Sequence variants of a minibinder against the F1845 fimbrial protein

The surface covered by this binder was a stretch of beta strands and adjoining loops on the F1845 fimbrial protein of Escherichia coli. It was rich in glycine, threonine and valine, with an arginine and a histidine among its larger side chains. Every structure and binding effect described here came from a model's predictions, and experiments might tell a different story.

The target sequence was: TFQASGTTGITTLTVTEECRVQVGNVTATLARSKLKDDTAIGVIGVTALGCNGLQAALQADPDNYDATNLYMTSRNHDKLNVKLKATDGSSWTYGNGVFYKTEGGNWGGHVGISVDGNQTDKPTGEYTLNLTGGYWTN

The starting binder, 71 residues long, was: SEYRFELEFISSDGVYSYSFQLEAESLNEAKQLYELYIKGASKSKLKENEDFKKYIKELKEAFEKFIEENQ

In silico complex, binder last:
């Protein structure tokens, strides 16, 4: 028969949903003369699901930022400086190519892209910004 | 992903588009993603923009059909 002669161990498994941030596409056509500070380029649709306590984040491709600026990039390596802002007024922080929500949790809405500073001297052409969804940890 | 949905709407002046895309492993997940997006749209400063309102109307209609077709 079983004779108890030891201690009890407890195994705990916490099962959670995976935080996934999905980022939509934006297209726009603007005349060069319209490339002035705050000119709207578009709005990016974003959904963050399964992000219980995790901060939704958008990471720019390395070719879209440097130590100071976030920018759209042409094939000729021209740079159009831009800035990001959530359209619902929620608080987001930008730094080092990452735009992340200050409060964690699920979220849905749009992140607006606008021109950062007057840039009417930029060459014509196709500029792109690549953003990858994820979450931010300190 | 088992389910993919997208809709693109071109602004009336043709300058840019509004779009929504999702990838989901179940219809329940697709509904959750959609509801999060619609809730965010209701809070957007764009909510009174006529093109945006048309986009949201078309999106709701298209998503309802998507769910109906995949039941």
């Amino acid at each position: 028969t079983f004779q108890a002669s030891g201690t009890t161990g407890i195994t705990t498994l916490t099962v959670t949903e995976e935080c996934r941030v999905q980022v939509g596409n934006v297209t726009a056509t603007l005349a060069r003369s319209k490339l002035k500070d705050d000119t709207a380029i578009g709005v990016i649709g974003v959904t963050a699901l399964g992000c219980n306590g995790l901060q939704a984040a958008l990471q720019a491709d390395p070719d879209n930022y440097d130590a100071t600026n976030l920018y759209m990039t042409s094939r000729n390596h021209d740079k159009l400086n831009v800035k990001l802002k959530a359209t619902d007024g929620s608080s987001w922080t930008y730094g080092n190519g990452v735009f992340y929500k200050t409060e964690g949790g699920n979220w849905g809405g749009h992140v607006g892209i606008s021109v950062d500073g007057n840039q009417t001297d930029k060459p014509t052409g196709e500029y792109t910004l690549n953003l990858t969804g994820g979450y931010w940890t300190n | 992903s088992e389910y993919r949905f997208e809709l693109e709407f071109i602004s009336s002046d043709g300058v840019y588009s509004y779009s929504f895309q999702l990838e989901a492993e179940s219809l329940n997940e697709a509904k959750q993603l959609y509801e999060l997006y619609i809730k965010g749209a209701s809070k957007s400063k764009l909510k009174e923009n006529e093109d945006f309102k048309k986009y949201i109307k078309e999106l709701k209609e298209a998503f309802e059909k998507f769910i109906e077709e995949n039941q």

The binder met this surface mainly with its second strand, its first helix and nearby loops. Each trial mutated the working design, meaning the best variant up to that point, and was judged against it.

1. We begin with Tyr16→Pro, Ser17→Ile and Gln32→Lys, which together made computed binding go up. In the binder's loop, Tyr16 had rested on target Ala28, whereas Pro16 lay against Ala40, Gly42 and Val43. On the second strand, residue 17 traded hydrogen bonds to target Thr27 for backbone pairing with Ile41 and Val43, and binder Ser19 paired with target Val43 and Gly45. In the first helix, Lys32 kept little of the old contact with target Leu49. The new strand pairing probably explained the gain, though no single mutation could be credited. All three were carried forward.

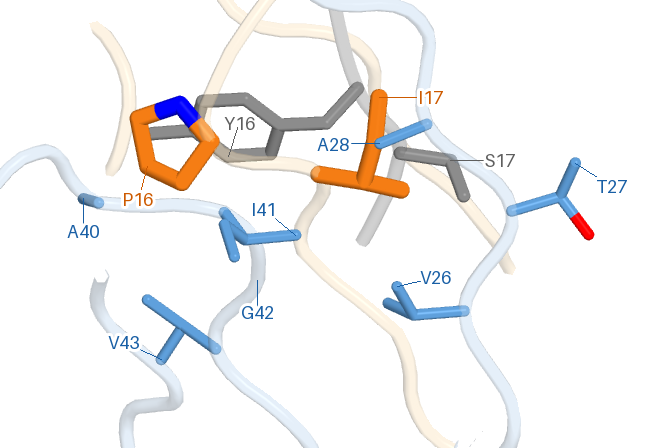
Ser17→Ile and Tyr16→Pro, with old side chains in gray, new ones in orange, and target residues including Ala28, Ile41 and Val43 in blue. Only one of the repeated predictions is pictured each time, with dashes for its possible hydrogen bonds; the text goes by what most predictions agree on, which may be fewer bonds.

2. With Ser44→Thr, in the loop after the first helix, the modelled interaction got weaker. Serine had hydrogen-bonded to target Thr87. Threonine did too, and also packed against that residue and bonded to its backbone. Elsewhere some contacts formed, while binder Ile17 lost touch with target Val26 and Ala28. Those losses may have outweighed the local gain, and Ser44 stayed.

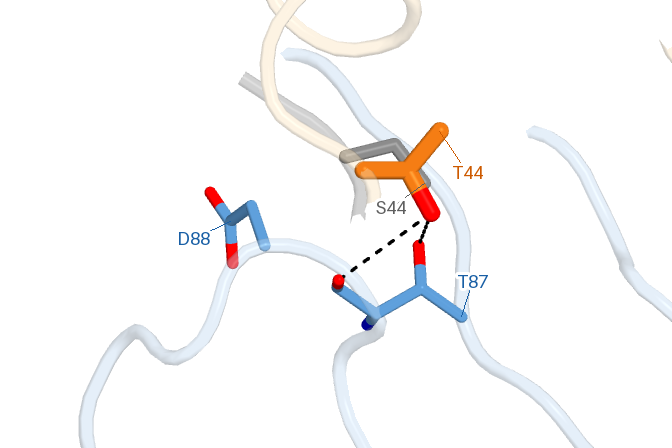
Ser44→Thr beside target Thr87 and Asp88.

3. Val15→Lys, in the loop leading into the second strand, sent computed binding sharply down. Valine had leaned on target Leu30, but lysine found no lasting partner, and binder Ile17 lost its backbone bond to target Ile41. Replacing a hydrophobic contact with a flexible, charged chain probably loosened this end of the paired strand.

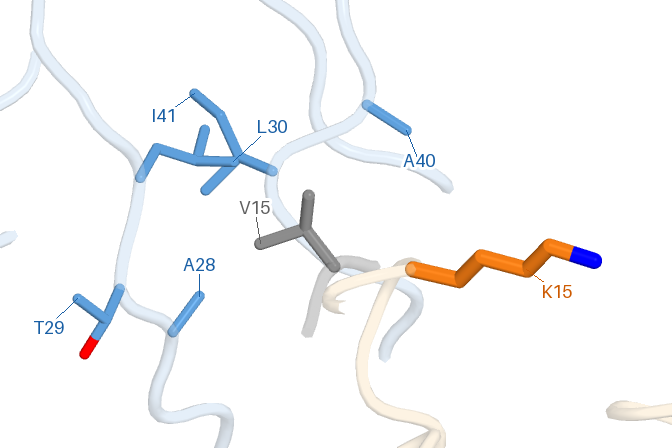
Val15→Lys near target Thr29, Leu30 and Ile41.

4. At the same position, Val15→Tyr was expected to enhance affinity. Tyrosine kept the contact with target Leu30 and reached Lys34 and Thr39 as well. An aromatic ring offers a broad face to leucine and to the hydrocarbon part of lysine, so it plausibly covered this patch better than valine had. Tyr15 entered the working design.

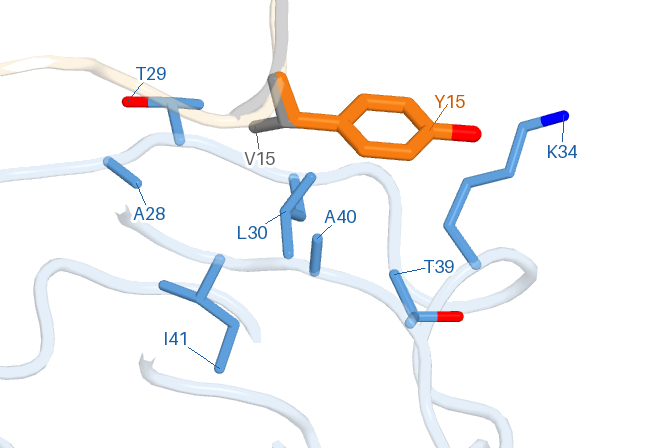
Val15→Tyr with target Leu30, Lys34 and Thr39.

5. One residue earlier in the loop, Gly14→Ser proved inferior by the score. Neither residue made a stable contact with the target in this comparison, so contacts did not explain the result. Glycine allows backbone angles that other residues find costly, and the loop may have needed that freedom. Gly14 was retained.

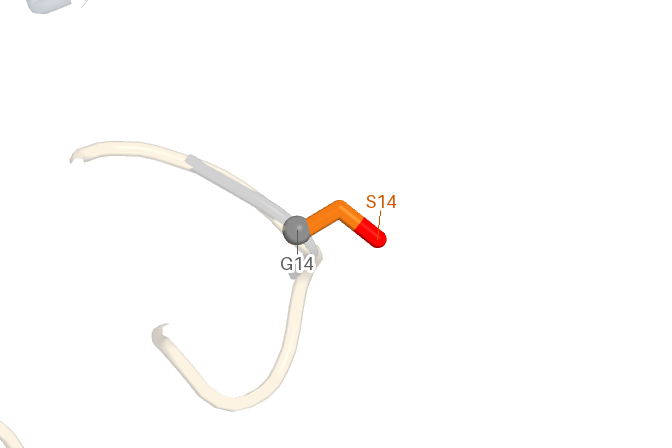
Gly14→Ser, with no target residue near enough to be drawn.

6. Next came Tyr15→Lys, Pro16→Tyr and Gln21→Ala, and the modelled interaction became far weaker. Tyr15 had covered the patch around target Leu30, Pro16 had lain along target Ala40 through Val43, and Gln21, on the second strand, had bonded to the backbone of target Val23. The variant could not be placed reliably, so its contacts were unknown. Lys15 was a suspect after trial 3, but this trial did not separate the mutations.

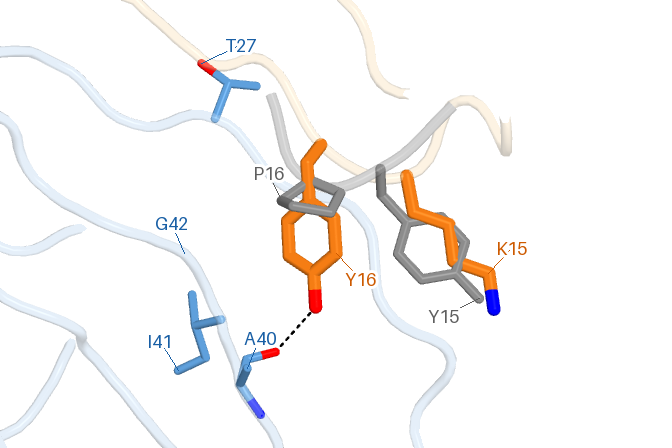
Pro16→Tyr and Tyr15→Lys near target Thr27, Ala40 and Ile41, with the old binder laid onto the new pose.

7. Ile17→Lys, Tyr18→Glu and Lys43→His were expected to reduce affinity greatly. Before the change, Ile17 had paired with the target strand and Tyr18 had rested on target Val43, while Lys43, ending the first helix, only grazed target Thr87 and Asp88. Afterward, no dependable binding arrangement emerged. Adjacent charges probably suited this largely nonpolar stretch poorly, although the blame could not be divided.

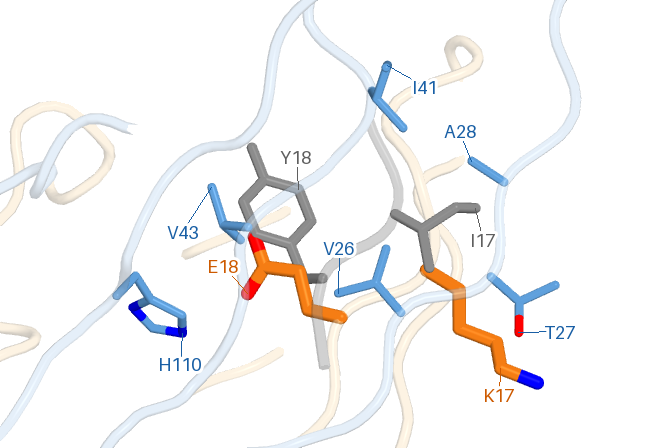
Ile17→Lys and Tyr18→Glu with target Val26, Ile41, Val43 and His110.

8. Computed binding went far down with Tyr15→Phe, Pro16→Ser, Gln21→Leu and Leu36→Met. These mutations altered the same positions as trial 6, plus a helix residue that had touched target Leu49 and Trp107. The binder's position was too uncertain to read new contacts. Serine may have made the loop more flexible than proline had, but it was never tried there alone. The design from trial 4 remained in place.

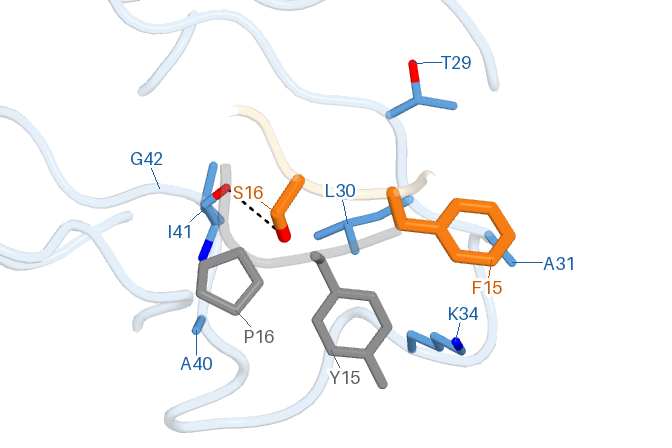
Tyr15→Phe and Pro16→Ser near target Leu30, Lys34, Ala40 and Gly42.

9. On its own, Ile17→Glu was far inferior by the score. Glutamate kept the backbone hydrogen bonds that isoleucine had made to target Ile41 and Val43, which pointed to the side chain as the cause. A carboxylate is costly to remove from water, and the nearby target Val26, Ala28 and Ile41 probably offered little compensation.

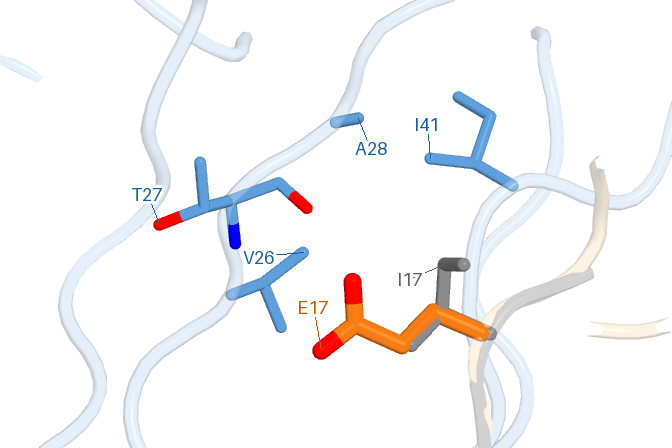
Ile17→Glu among target Val26, Thr27, Ala28 and Ile41.

10. Pro16→Leu made the modelled interaction much weaker. Leucine touched the same target residues, Ala40 through Val43, and binder Leu36 even gained a contact with target Gly108. The contacts therefore left the drop unexplained. Leucine's shape or backbone preferences may have fitted this loop poorly, and Pro16 stayed.

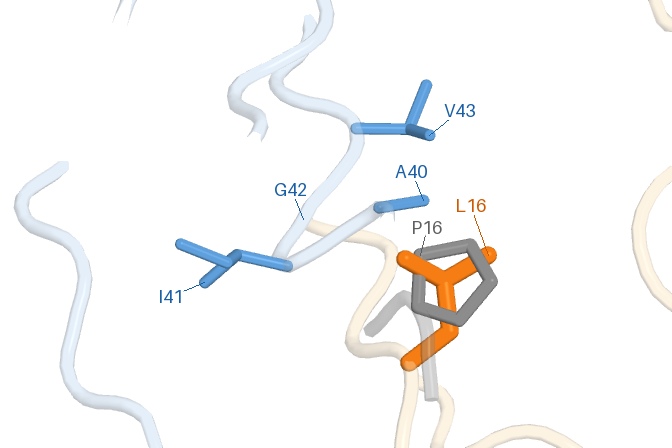
Pro16→Leu alongside target Ala40, Ile41, Gly42 and Val43.

11. The combination of Tyr15→Thr, Gln21→Ala, Glu23→Ile and Ala62→Ser left computed binding about level. The smaller Thr15 and Ala21 only brushed the target. Ile23, on the second strand, lost glutamate's salt bridge to target Arg20 but kept its backbone bonds to Arg20 and Gln22. Residue 62, in the second helix, stayed out of contact. Meanwhile binder Glu29 formed a salt bridge with target Arg20, and binder Asp13 bonded through its backbone to target Lys34, perhaps offsetting the losses. The working design did not change.

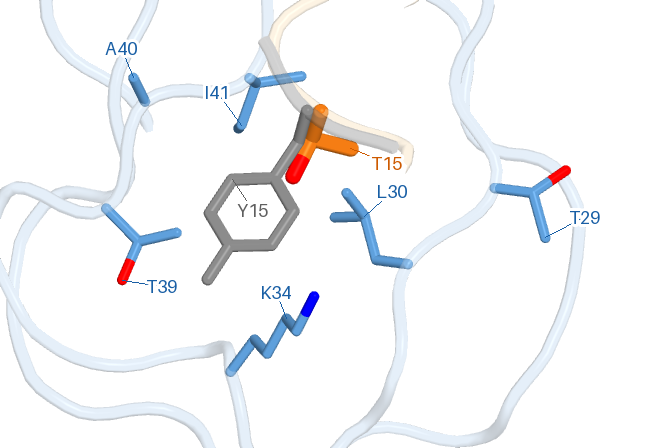
Tyr15→Thr near target Leu30, Lys34, Thr39 and Ala40.

12. A large reduction in affinity was predicted for Tyr15→Arg, Pro16→Trp, Leu33→Ser and Leu46→Arg. Besides changing the loop, they removed a helix leucine that had met target Leu49 and a loop leucine that had met target Val43 and Thr87. The model settled on no trustworthy placement. Disturbing several nonpolar contacts at once was a likely cause, with no individual mutation singled out.

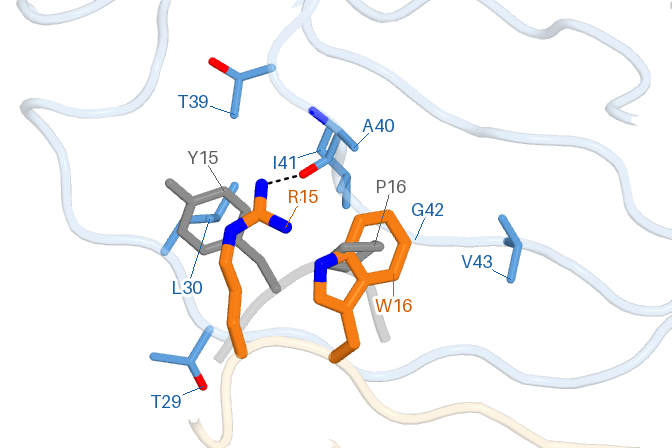
Tyr15→Arg and Pro16→Trp with target Leu30, Thr39, Ala40 and Val43.

13. With Ile17→Ser, Gln21→Ala, Glu23→Ile and Leu33→Ile, the modelled interaction got slightly stronger. Ser17 preserved the strand pairing, touched target Val26 and hydrogen-bonded to the backbone of Thr27. Binder Glu8, on the first strand, now engaged those same residues, perhaps because serine left it room. Ala21 gave up the bond to target Val23, Ile23 lay against target Arg20 in place of the salt bridge, and residue 33 shifted from target Leu49 to Thr47. The small gain belonged to the group, and all four were carried forward.

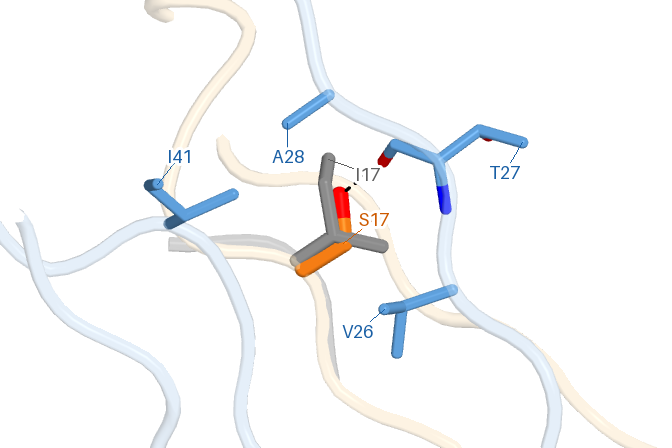
Ile17→Ser beside target Val26, Thr27, Ala28 and Ile41.

14. In this new background, Pro16→Tyr was roughly equal by the score. Tyrosine kept proline's contacts with target Ala40 and Ile41 and added Gly42. The backbone bond to target Thr29 passed from binder Gly14 to Tyr15, while binder Glu8 lost some packing. Proline was thus replaceable here, and bulk alone seemed unlikely to explain the earlier leucine result. The working design kept Pro16.

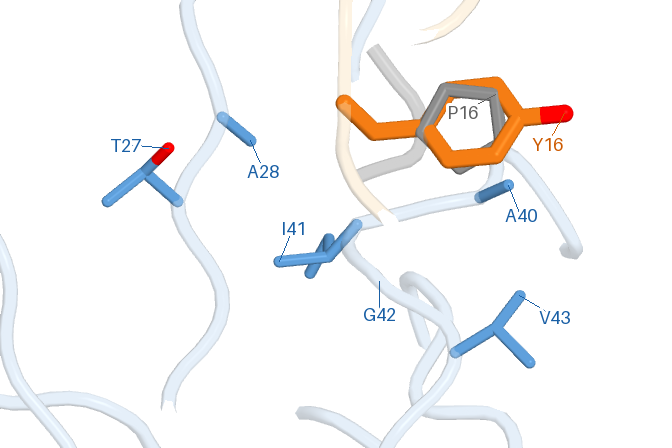
Pro16→Tyr with target Ala40, Ile41, Gly42 and Val43.

15. Ser17→Trp drove computed binding steeply down. Backbone pairing with target Ile41 and Val43 survived, but serine's contacts with target Val26 and Thr27 disappeared, and binder Glu8 lost its packing on Val26 and its bonds to Thr27. The large indole ring probably crowded that target loop away from the binder.

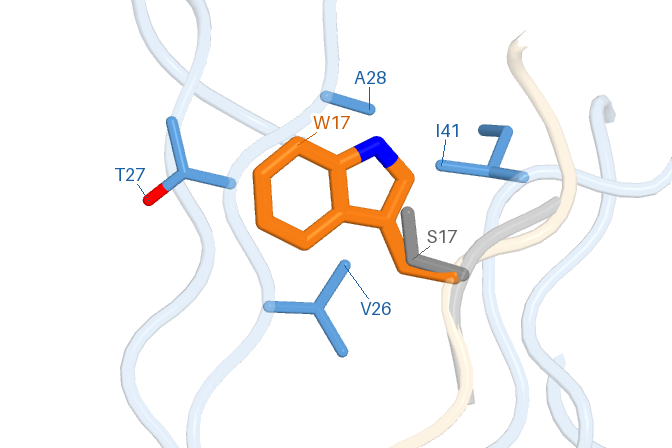
Ser17→Trp among target Val26, Thr27, Ala28 and Ile41.

16. Expected affinity hardly moved with Ser17→Val. Valine held the strand pairing and nestled against target Val26 and Ala28, but it had no hydroxyl for the backbone of Thr27, and binder Glu8 lost part of its hold on that threonine. Nonpolar packing apparently made up for the missing hydrogen bonds. Ser17 remained.

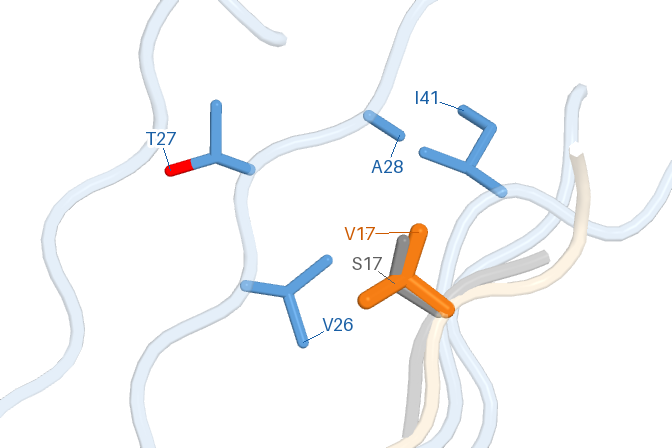
Ser17→Val near target Val26, Thr27, Ala28 and Ile41.

17. Tyr37→Gln, in the first helix, was superior by the score. Like tyrosine, glutamine lay against target Thr47 and His110 and hydrogen-bonded to the histidine. It also reached target Gly109 and bonded to its backbone. Binder Tyr55, in the second helix, now packed and hydrogen-bonded against target His110, and binder Glu29 formed a salt bridge with target Arg20. The slimmer amide probably suited the accessible glycine backbone while making room for Tyr55. Gln37 was kept.

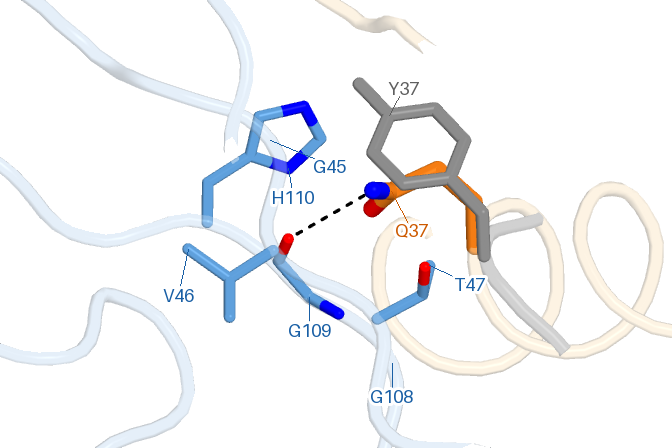
Tyr37→Gln with target Thr47, Gly109 and His110.

The design from trial 17 was the best overall, with a confidently predicted interface and computed binding far above the start. It carried Val15→Tyr, Tyr16→Pro, Gln21→Ala, Glu23→Ile, Gln32→Lys, Leu33→Ile and Tyr37→Gln, while position 17 had returned to serine.

Its sequence was: SEYRFELEFISSDGYPSYSFALIAESLNEAKKIYELQIKGASKSKLKENEDFKKYIKELKEAFEKFIEENQ

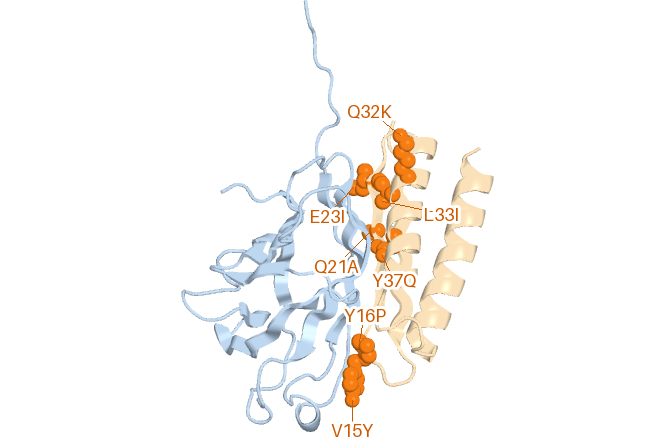
The whole final complex, with the target in pale blue, the binder in pale orange and side chains that differ from the start as orange spheres.

So what did this target want from a binder? The predictions favored a strand whose backbone, at binder positions 17 and 19, paired with target Ile41, Val43 and Gly45, with binder Tyr18 resting on Val43. Position 17 suited an uncharged side chain of small or moderate size, such as serine, valine or isoleucine. In the preceding loop, they favored glycine at 14, tyrosine at 15 to cover target Leu30, Lys34 and Thr39, and proline at 16, where tyrosine did about as well alongside Ser17.

Beyond the strand, the favored design placed nonpolar side chains at 33, 36 and 46 against the target surface around Thr47, Leu49 and Val43, and serine at 44 beside target Thr87. Glutamine at 37 bonded to target Gly109 and His110, with binder Phe52 and Tyr55 also meeting that histidine. Positions 21 and 23 appeared more forgiving, although they were changed only in combinations.

The predictions argued most strongly against lysine at 15, leucine at 16, and glutamate or tryptophan at 17, and also against serine at 14 and threonine at 44. Backbone pairing alone was not enough for strong computed binding, which also depended on the size and polarity of the side chains beside it.